Q: What surface of the target does the binder cover?

A: The binder, a nanobody, covers a patch of loops and strands on an MmcQ-like protein from Corynebacterium, where aromatic residues and methionines lie among positively charged side chains. Every structure and binding outcome here is computed rather than measured.

Q: I have the target as: MDLFRIAGEHALELPATELTHPFGAGWDVYRVKDKMFCVLSHPEENPQRVPMVIVKAIPEEGERLRARYAEITPGYHMNKVHWNSIVDGPGISENLVRDLITDSYLAVVAGLPRAKRPVDPENHGLRQFGAGF

And the starting nanobody as: QVQLVESGGALVQPGGSLRLSCAASGFGSYIIYTRWYRQAPGKEREWVAGIFLDTDEPSYEDSVEGRFTISRDDARNTVYLQMNSLKPEDTAVYYCAAFTTDSGGGFEDYWGQGTQVTVSS

This is the structural model for those sequences.
Amino acid sequence: MDLFRIAGEHALELPATELTHPFGAGWDVYRVKDKMFCVLSHPEENPQRVPMVIVKAIPEEGERLRARYAEITPGYHMNKVHWNSIVDGPGISENLVRDLITDSYLAVVAGLPRAKRPVDPENHGLRQFGAGF
Amino acid sequence: QVQLVESGGALVQPGGSLRLSCAASGFGSYIIYTRWYRQAPGKEREWVAGIFLDTDEPSYEDSVEGRFTISRDDARNTVYLQMNSLKPEDTAVYYCAAFTTDSGGGFEDYWGQGTQVTVSS
Repeated sequence: MDLFRIAGEHALELPATELTHPFGAGWDVYRVKDKMFCVLSHPEENPQRVPMVIVKAIPEEGERLRARYAEITPGYHMNKVHWNSIVDGPGISENLVRDLITDSYLAVVAGLPRAKRPVDPENHGLRQFGAGF
Repeated sequence: QVQLVESGGALVQPGGSLRLSCAASGFGSYIIYTRWYRQAPGKEREWVAGIFLDTDEPSYEDSVEGRFTISRDDARNTVYLQMNSLKPEDTAVYYCAAFTTDSGGGFEDYWGQGTQVTVSS
């Protein structure tokens, strides 16, 4: 699949999302209210690296994902407890990628002061694709 | 909190070299990415180079690649910018910035005060 395009398009559709480049041209960083929720390796700027999507996960869920999917590893460059990296592979579907990005977004929103939240983090409407595992 | 102190800015002739230092101090935050920006008079601040502290993976703006090298010394909590083959267009105030994370996945930027580099014949 085109992991970079699918992940970037989905991340940008989430409410109040901003695309930024704090790590230079090689990384696309999606933020909500100044908090990172999705980091993409830019395929043209990182030709030596397998494309990856880096997302936040609740620690227990992050561990379960890494145990279940060989394509999911501790967050590259990030806090290894709260972040996972996703690479393309036979265990990874487009819907799983979209769901994991949405989960990261909602986890970050849940950490915001209530008045700053662009959405209710328990809003099931943002989970349009459902996790099919 | 993190405090950043730049040093090494000076006046040099074209073709010369300088090494800038960014010393980090402060506790309670984890630095994941340190980078250099520069701002010339009348211009916007521009990214120059950066390094991820977990892998030492460097990256460079195109106009400085091959001339500048970013590196670090973990023992001194210091990031360096080695600048070779300096040109008048490299004249700027150079800023160090550190991107940190906390245990909850939050991120903050810290900025140094800047160090002046002047390249003139």

Numbering runs sequentially along each chain, with no antibody scheme. Does binding get worse or better with Gly106→Asn in the binder's CDR3?

A: Better, the prediction says. Glycine has no lasting contact with the target, whereas asparagine hydrogen-bonds to the target's Lys56. Nearby, binder Glu108 gains a salt bridge with target Lys35. This variant becomes the incumbent, the design each new round builds on and is judged against.

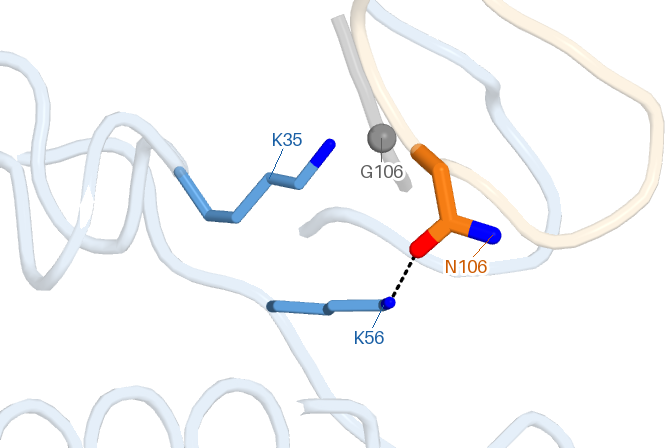
Gly106→Asn, with the old residue gray, the new one orange, and target Lys35 and Lys56 blue. In every panel, a dashed line is a polar contact in that particular model; the description keeps to bonds found in a majority of the models.

Q: Would Pro58→Thr + Thr101→Phe + Phe107→Tyr bind better or worse than the incumbent?

A: Better, as modelled, so all three carry forward. In CDR3, Phe101 rests against target Met78 and Asn79, where threonine only grazes Asn79. Tyr107 keeps the old ring's contacts with target Met36, Met78 and Trp83 and adds a hydrogen bond to the Asn79 backbone. Position 58 in CDR2 makes no stable contact either way. This round alone cannot apportion the credit.

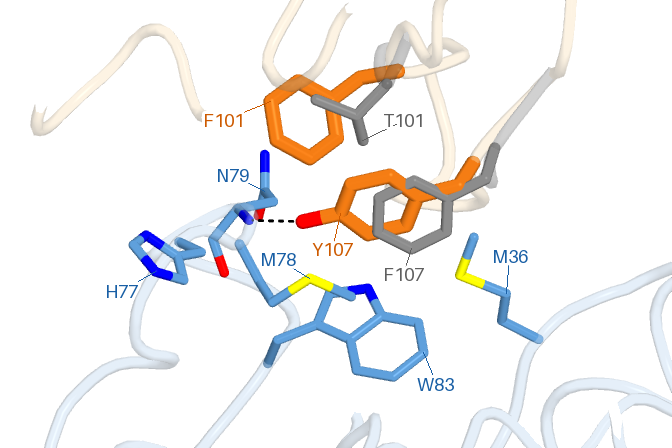
Phe107→Tyr and Thr101→Phe beside target Met36, Met78, Asn79 and Trp83.

Q: Suppose someone swaps in Asp54→Tyr in CDR2. Is that an upgrade?

A: No, a large predicted downgrade. Aspartate sits against target His77, hydrogen-bonding to both its side chain and its backbone. With tyrosine, the binder cannot be placed reliably, perhaps because a bulky neutral ring cannot reproduce that close polar fit. Asp54 stays.

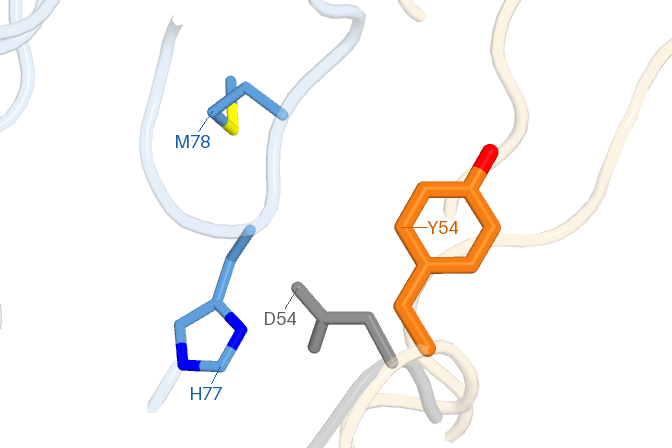
Asp54→Tyr with target His77 and Met78.

Q: Tyr33→Val + Phe101→Arg + Tyr107→Asn would impair recognition. True or false?

A: True, predicted recognition falls sharply, and the incumbent stands. In CDR1, Val33 still touches target Phe23 but loses tyrosine's packing and backbone hydrogen bond with Pro22. Arg101 contacts target Asn79 and trades packing on Met78 for a bond to its backbone. Asn107 hardly reaches target Met36, Met78 and Trp83. Stripping out three rings plausibly costs hydrophobic contact, though no single substitution can be blamed.

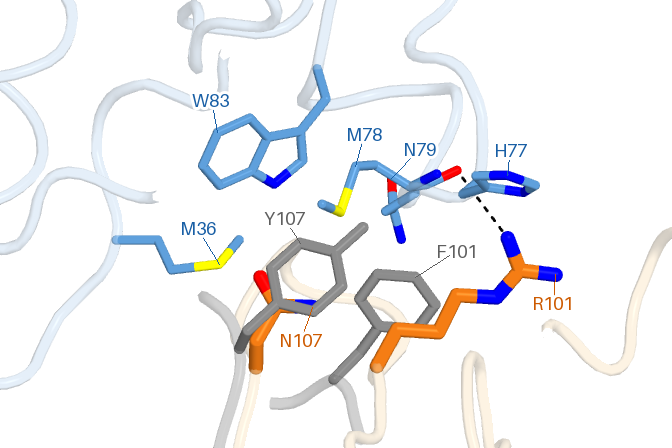
Tyr107→Asn and Phe101→Arg near target Met36, Met78, Asn79 and Trp83.

Q: Does binding get worse or better with Asn106→Trp?

A: Most likely neither, by the prediction. The hydrogen bond to target Lys56 gives way to packing against Lys35, Lys56, Val108 and Gly111, while binder Tyr33 loses its bond to target Pro22. The gains and losses may cancel, and Asn106 remains.

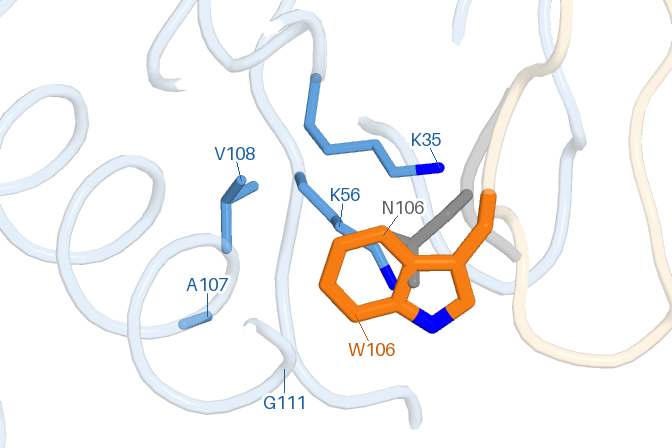
Asn106→Trp among target Lys35, Lys56, Val108 and Gly111.

Q: Would Asp54→Asn bind better or worse than the incumbent?

A: Far worse, as computed, so it is dropped. Asparagine is nearly aspartate's size, yet it loses the hydrogen bonds to target His77 and only brushes that residue. Bulk alone therefore seems not to be the issue at this position; the carboxylate itself appears to matter.

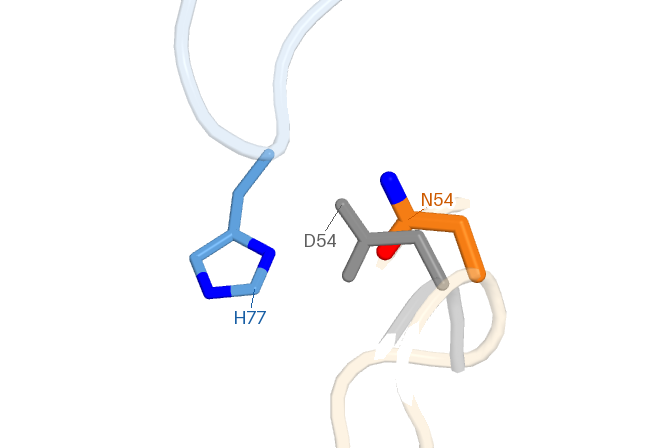
Asp54→Asn next to target His77.

Q: Suppose the substitutions are Tyr33→Arg + Arg35→Glu + Phe52→Tyr. An upgrade?

A: No, a steep predicted downgrade, and none is kept. In the incumbent, Tyr33 lies on target Pro22 and Phe23, Arg35 in CDR1 touches Pro22, and Phe52 in CDR2 meets target Phe23, Trp27 and His77. The variant has no trustworthy pose, so its contacts cannot show which change does the damage.

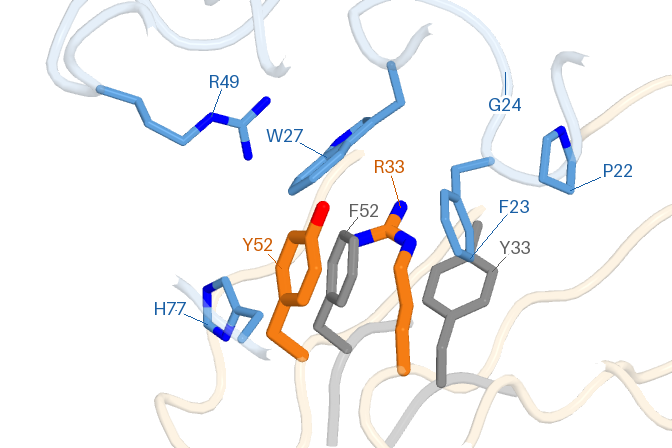
Phe52→Tyr and Tyr33→Arg with target Pro22, Phe23, Trp27 and His77.

Q: Arg35→Val would impair recognition. True?

A: Not true; modelled recognition holds steady. Arginine leans on target Pro22 but sits near the like-charged target Arg31. Valine removes that charge along with most of the Pro22 contact, possibly an even trade, and contacts elsewhere shift in both directions. The incumbent keeps Arg35.

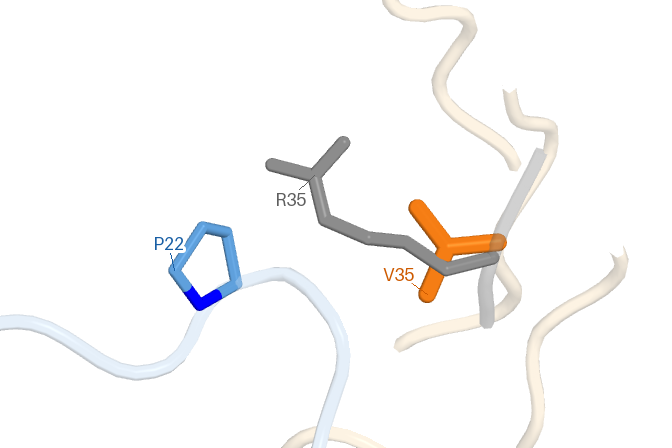
Arg35→Val beside target Pro22.

Q: Does binding get worse or better with Tyr33→Gln + Asp54→Ser + Asn106→Phe?

A: Much worse is the prediction, so nothing carries forward. The original side chains hydrogen-bond to target Pro22, His77 and Lys56 respectively. With all three replaced, no dependable binding arrangement emerges. Losing Asp54 is a reasonable suspect from earlier rounds, but it is not isolated here.

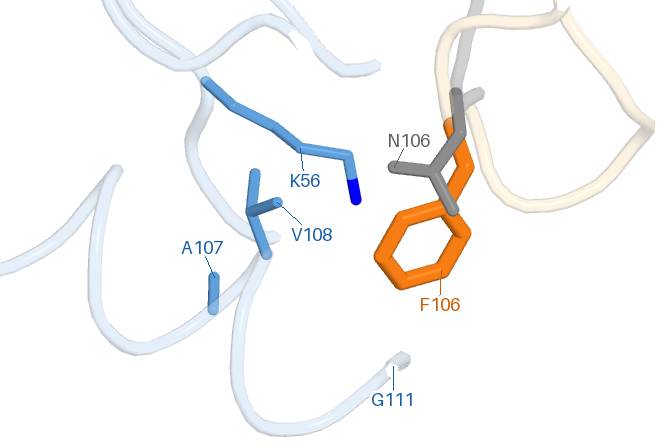
Asn106→Phe near target Lys56, Val108 and Gly111.

Q: Would Phe101→Leu bind better or worse than the incumbent?

A: Far better, as modelled, and it becomes the new incumbent. Leucine keeps the contact with target Asn79 and gives up Met78, so its own contacts don't explain the gain. Elsewhere in CDR3, Asn106 now packs against target Val108 and bonds to its backbone, and Asp109 forms a salt bridge with target Arg31. The smaller side chain may let the loop settle more snugly.

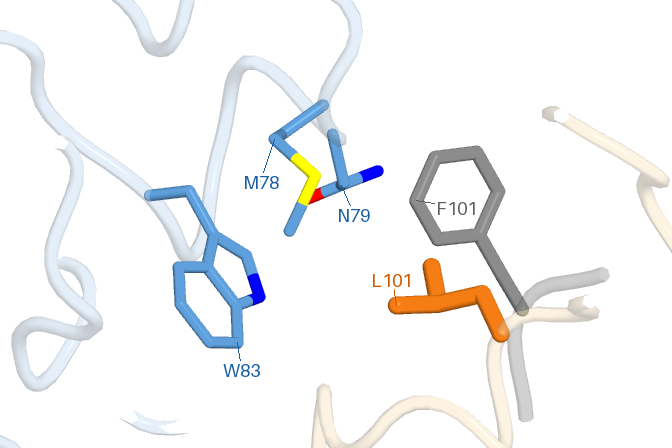
Phe101→Leu with target Met78, Asn79 and Trp83.

Q: Suppose Tyr33→Phe goes in. Is that an upgrade?

A: No, more of a wash in the prediction. Phenylalanine stays against target Phe23 but loses tyrosine's contacts with Pro22, whose backbone bonds to binder Arg35 instead. The hydroxyl looks dispensable, though Tyr33 is retained.

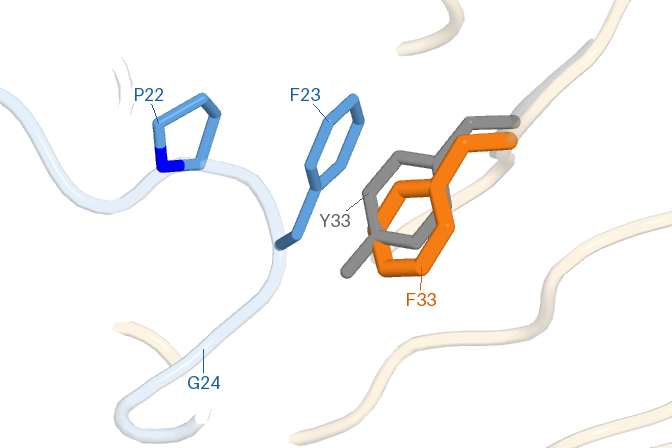
Tyr33→Phe beside target Pro22, Phe23 and Gly24.

Q: Glu108→Tyr in CDR3 would impair recognition. True?

A: True, and the predicted loss is large. The salt bridge with target Lys35 dwindles to a glancing touch, and binder Asn106 loses its bond to the target's Val108 backbone. That lysine appears to favor a negatively charged partner, so Glu108 stays.

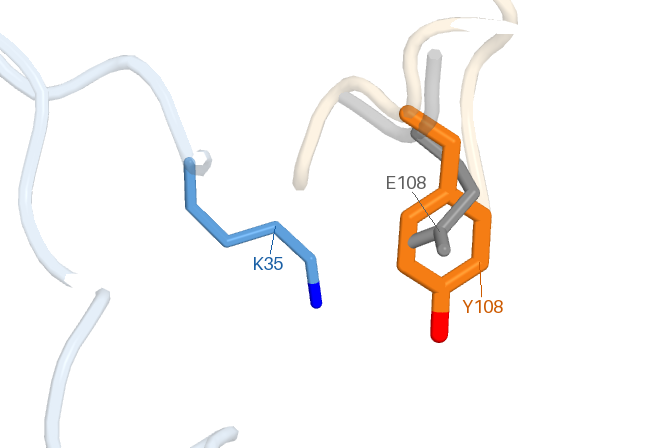
Glu108→Tyr next to target Lys35.

Q: Does binding get worse or better with Tyr33→Gln alone?

A: Much worse, by computation, and it is discarded. Tyrosine covers target Pro22 and Phe23, while the glutamine variant finds no convincing placement. Since phenylalanine is tolerated and glutamine can hydrogen-bond, the aromatic ring is probably what counts.

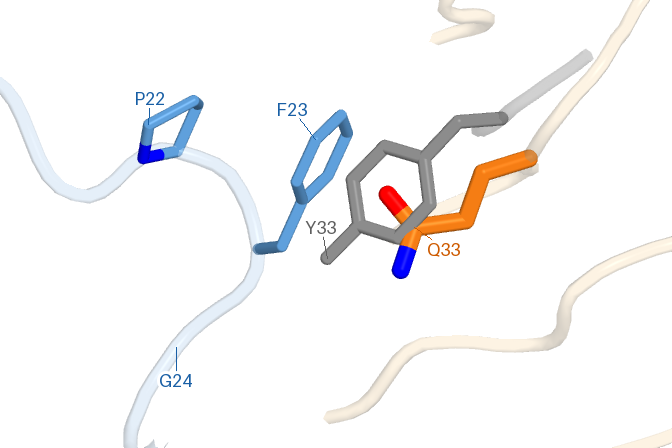
Tyr33→Gln with target Pro22, Phe23 and Gly24.

Q: Would Phe52→Gly bind better or worse than the incumbent?

A: Far worse, as predicted, so Phe52 remains. Its ring spans target Phe23, Trp27 and His77, and without it the binder's position is uncertain. Glycine presumably leaves a gap among those rings and may also loosen CDR2.

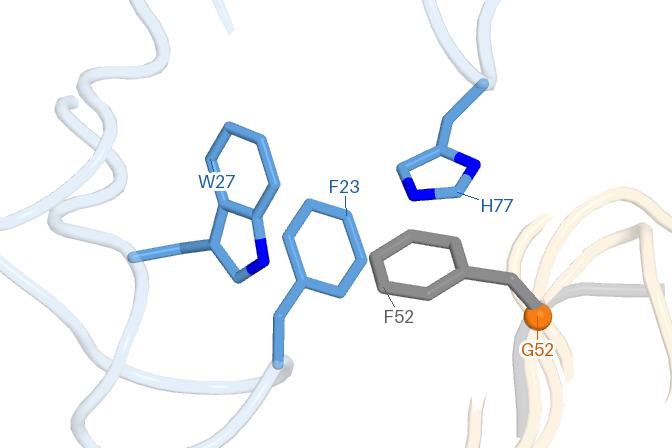
Phe52→Gly, laid onto the earlier design's pose, with target Phe23, Trp27 and His77.

Q: Suppose Tyr107→Phe restores the starting residue there. An upgrade?

A: No, a large computed downgrade, and Tyr107 stays. The ring still contacts target Met36, Met78 and Trp83, but the bond to the Asn79 backbone disappears. Binder Tyr33 and Asp54 also lose their bonds to the target's backbone. This isolates one substitution from the second round and suggests that this hydroxyl, unlike Tyr33's, helps seat the whole binder.

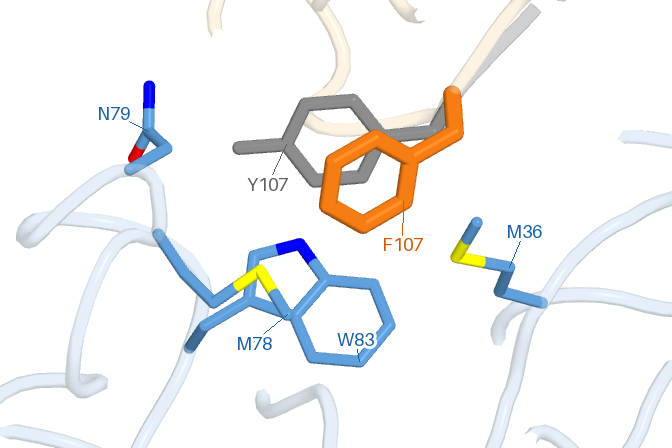
Tyr107→Phe among target Met36, Met78, Asn79 and Trp83.

Q: Asn106→Phe on its own would impair recognition. True?

A: True, recognition is predicted to weaken, so it is not adopted. Phenylalanine lies against target Lys56, Val108 and Gly111 but cannot make asparagine's hydrogen bonds to Lys56 and the Val108 backbone. Tryptophan's tie is against an earlier incumbent lacking the Val108 bond, so there may now be more to lose.

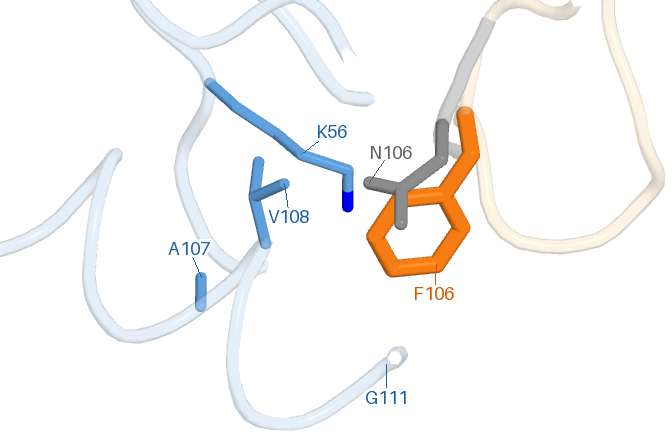
Asn106→Phe beside target Lys56, Val108 and Gly111.

Q: Which design is best overall?

A: The one carrying Pro58→Thr + Thr101→Leu + Gly106→Asn + Phe107→Tyr. It is predicted to bind far better than the start, with a confidently modelled interface.

Its sequence is: QVQLVESGGALVQPGGSLRLSCAASGFGSYIIYTRWYRQAPGKEREWVAGIFLDTDETSYEDSVEGRFTISRDDARNTVYLQMNSLKPEDTAVYYCAAFTLDSGGNYEDYWGQGTQVTVSS

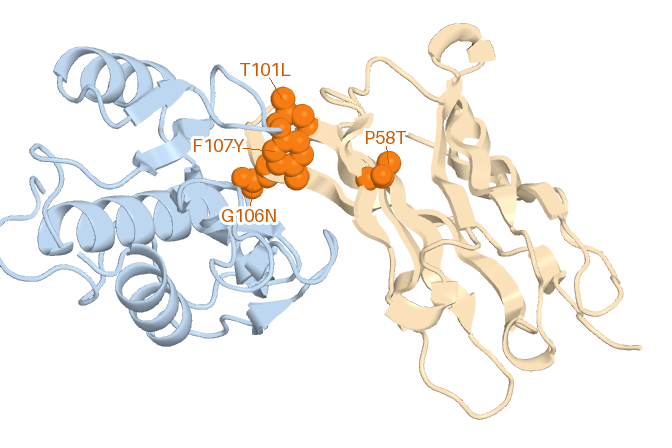
The final complex, with the target pale blue, the binder pale orange and side chains that differ from the start as orange spheres.

Q: What does this target want from a binder?

A: The predictions favor aromatic rings at binder positions 33 and 52 around the target's Phe23, and aspartate at 54 against its His77. In CDR3 they favor tyrosine at 107, which covers target Met36, Met78 and Trp83 while bonding to the Asn79 backbone, and glutamate at 108 opposite target Lys35. Leucine is preferred to phenylalanine at 101, and asparagine at 106 supplies hydrogen bonds to target Lys56 and Val108. Binder position 35 tolerates valine, and Thr58's own contribution is unknown.

They argue against removing the rings at 33 and 52, neutralizing 54 or 108, or dropping the hydroxyl at 107. Extra bulk at 106 brings no predicted gain when it costs hydrogen bonds.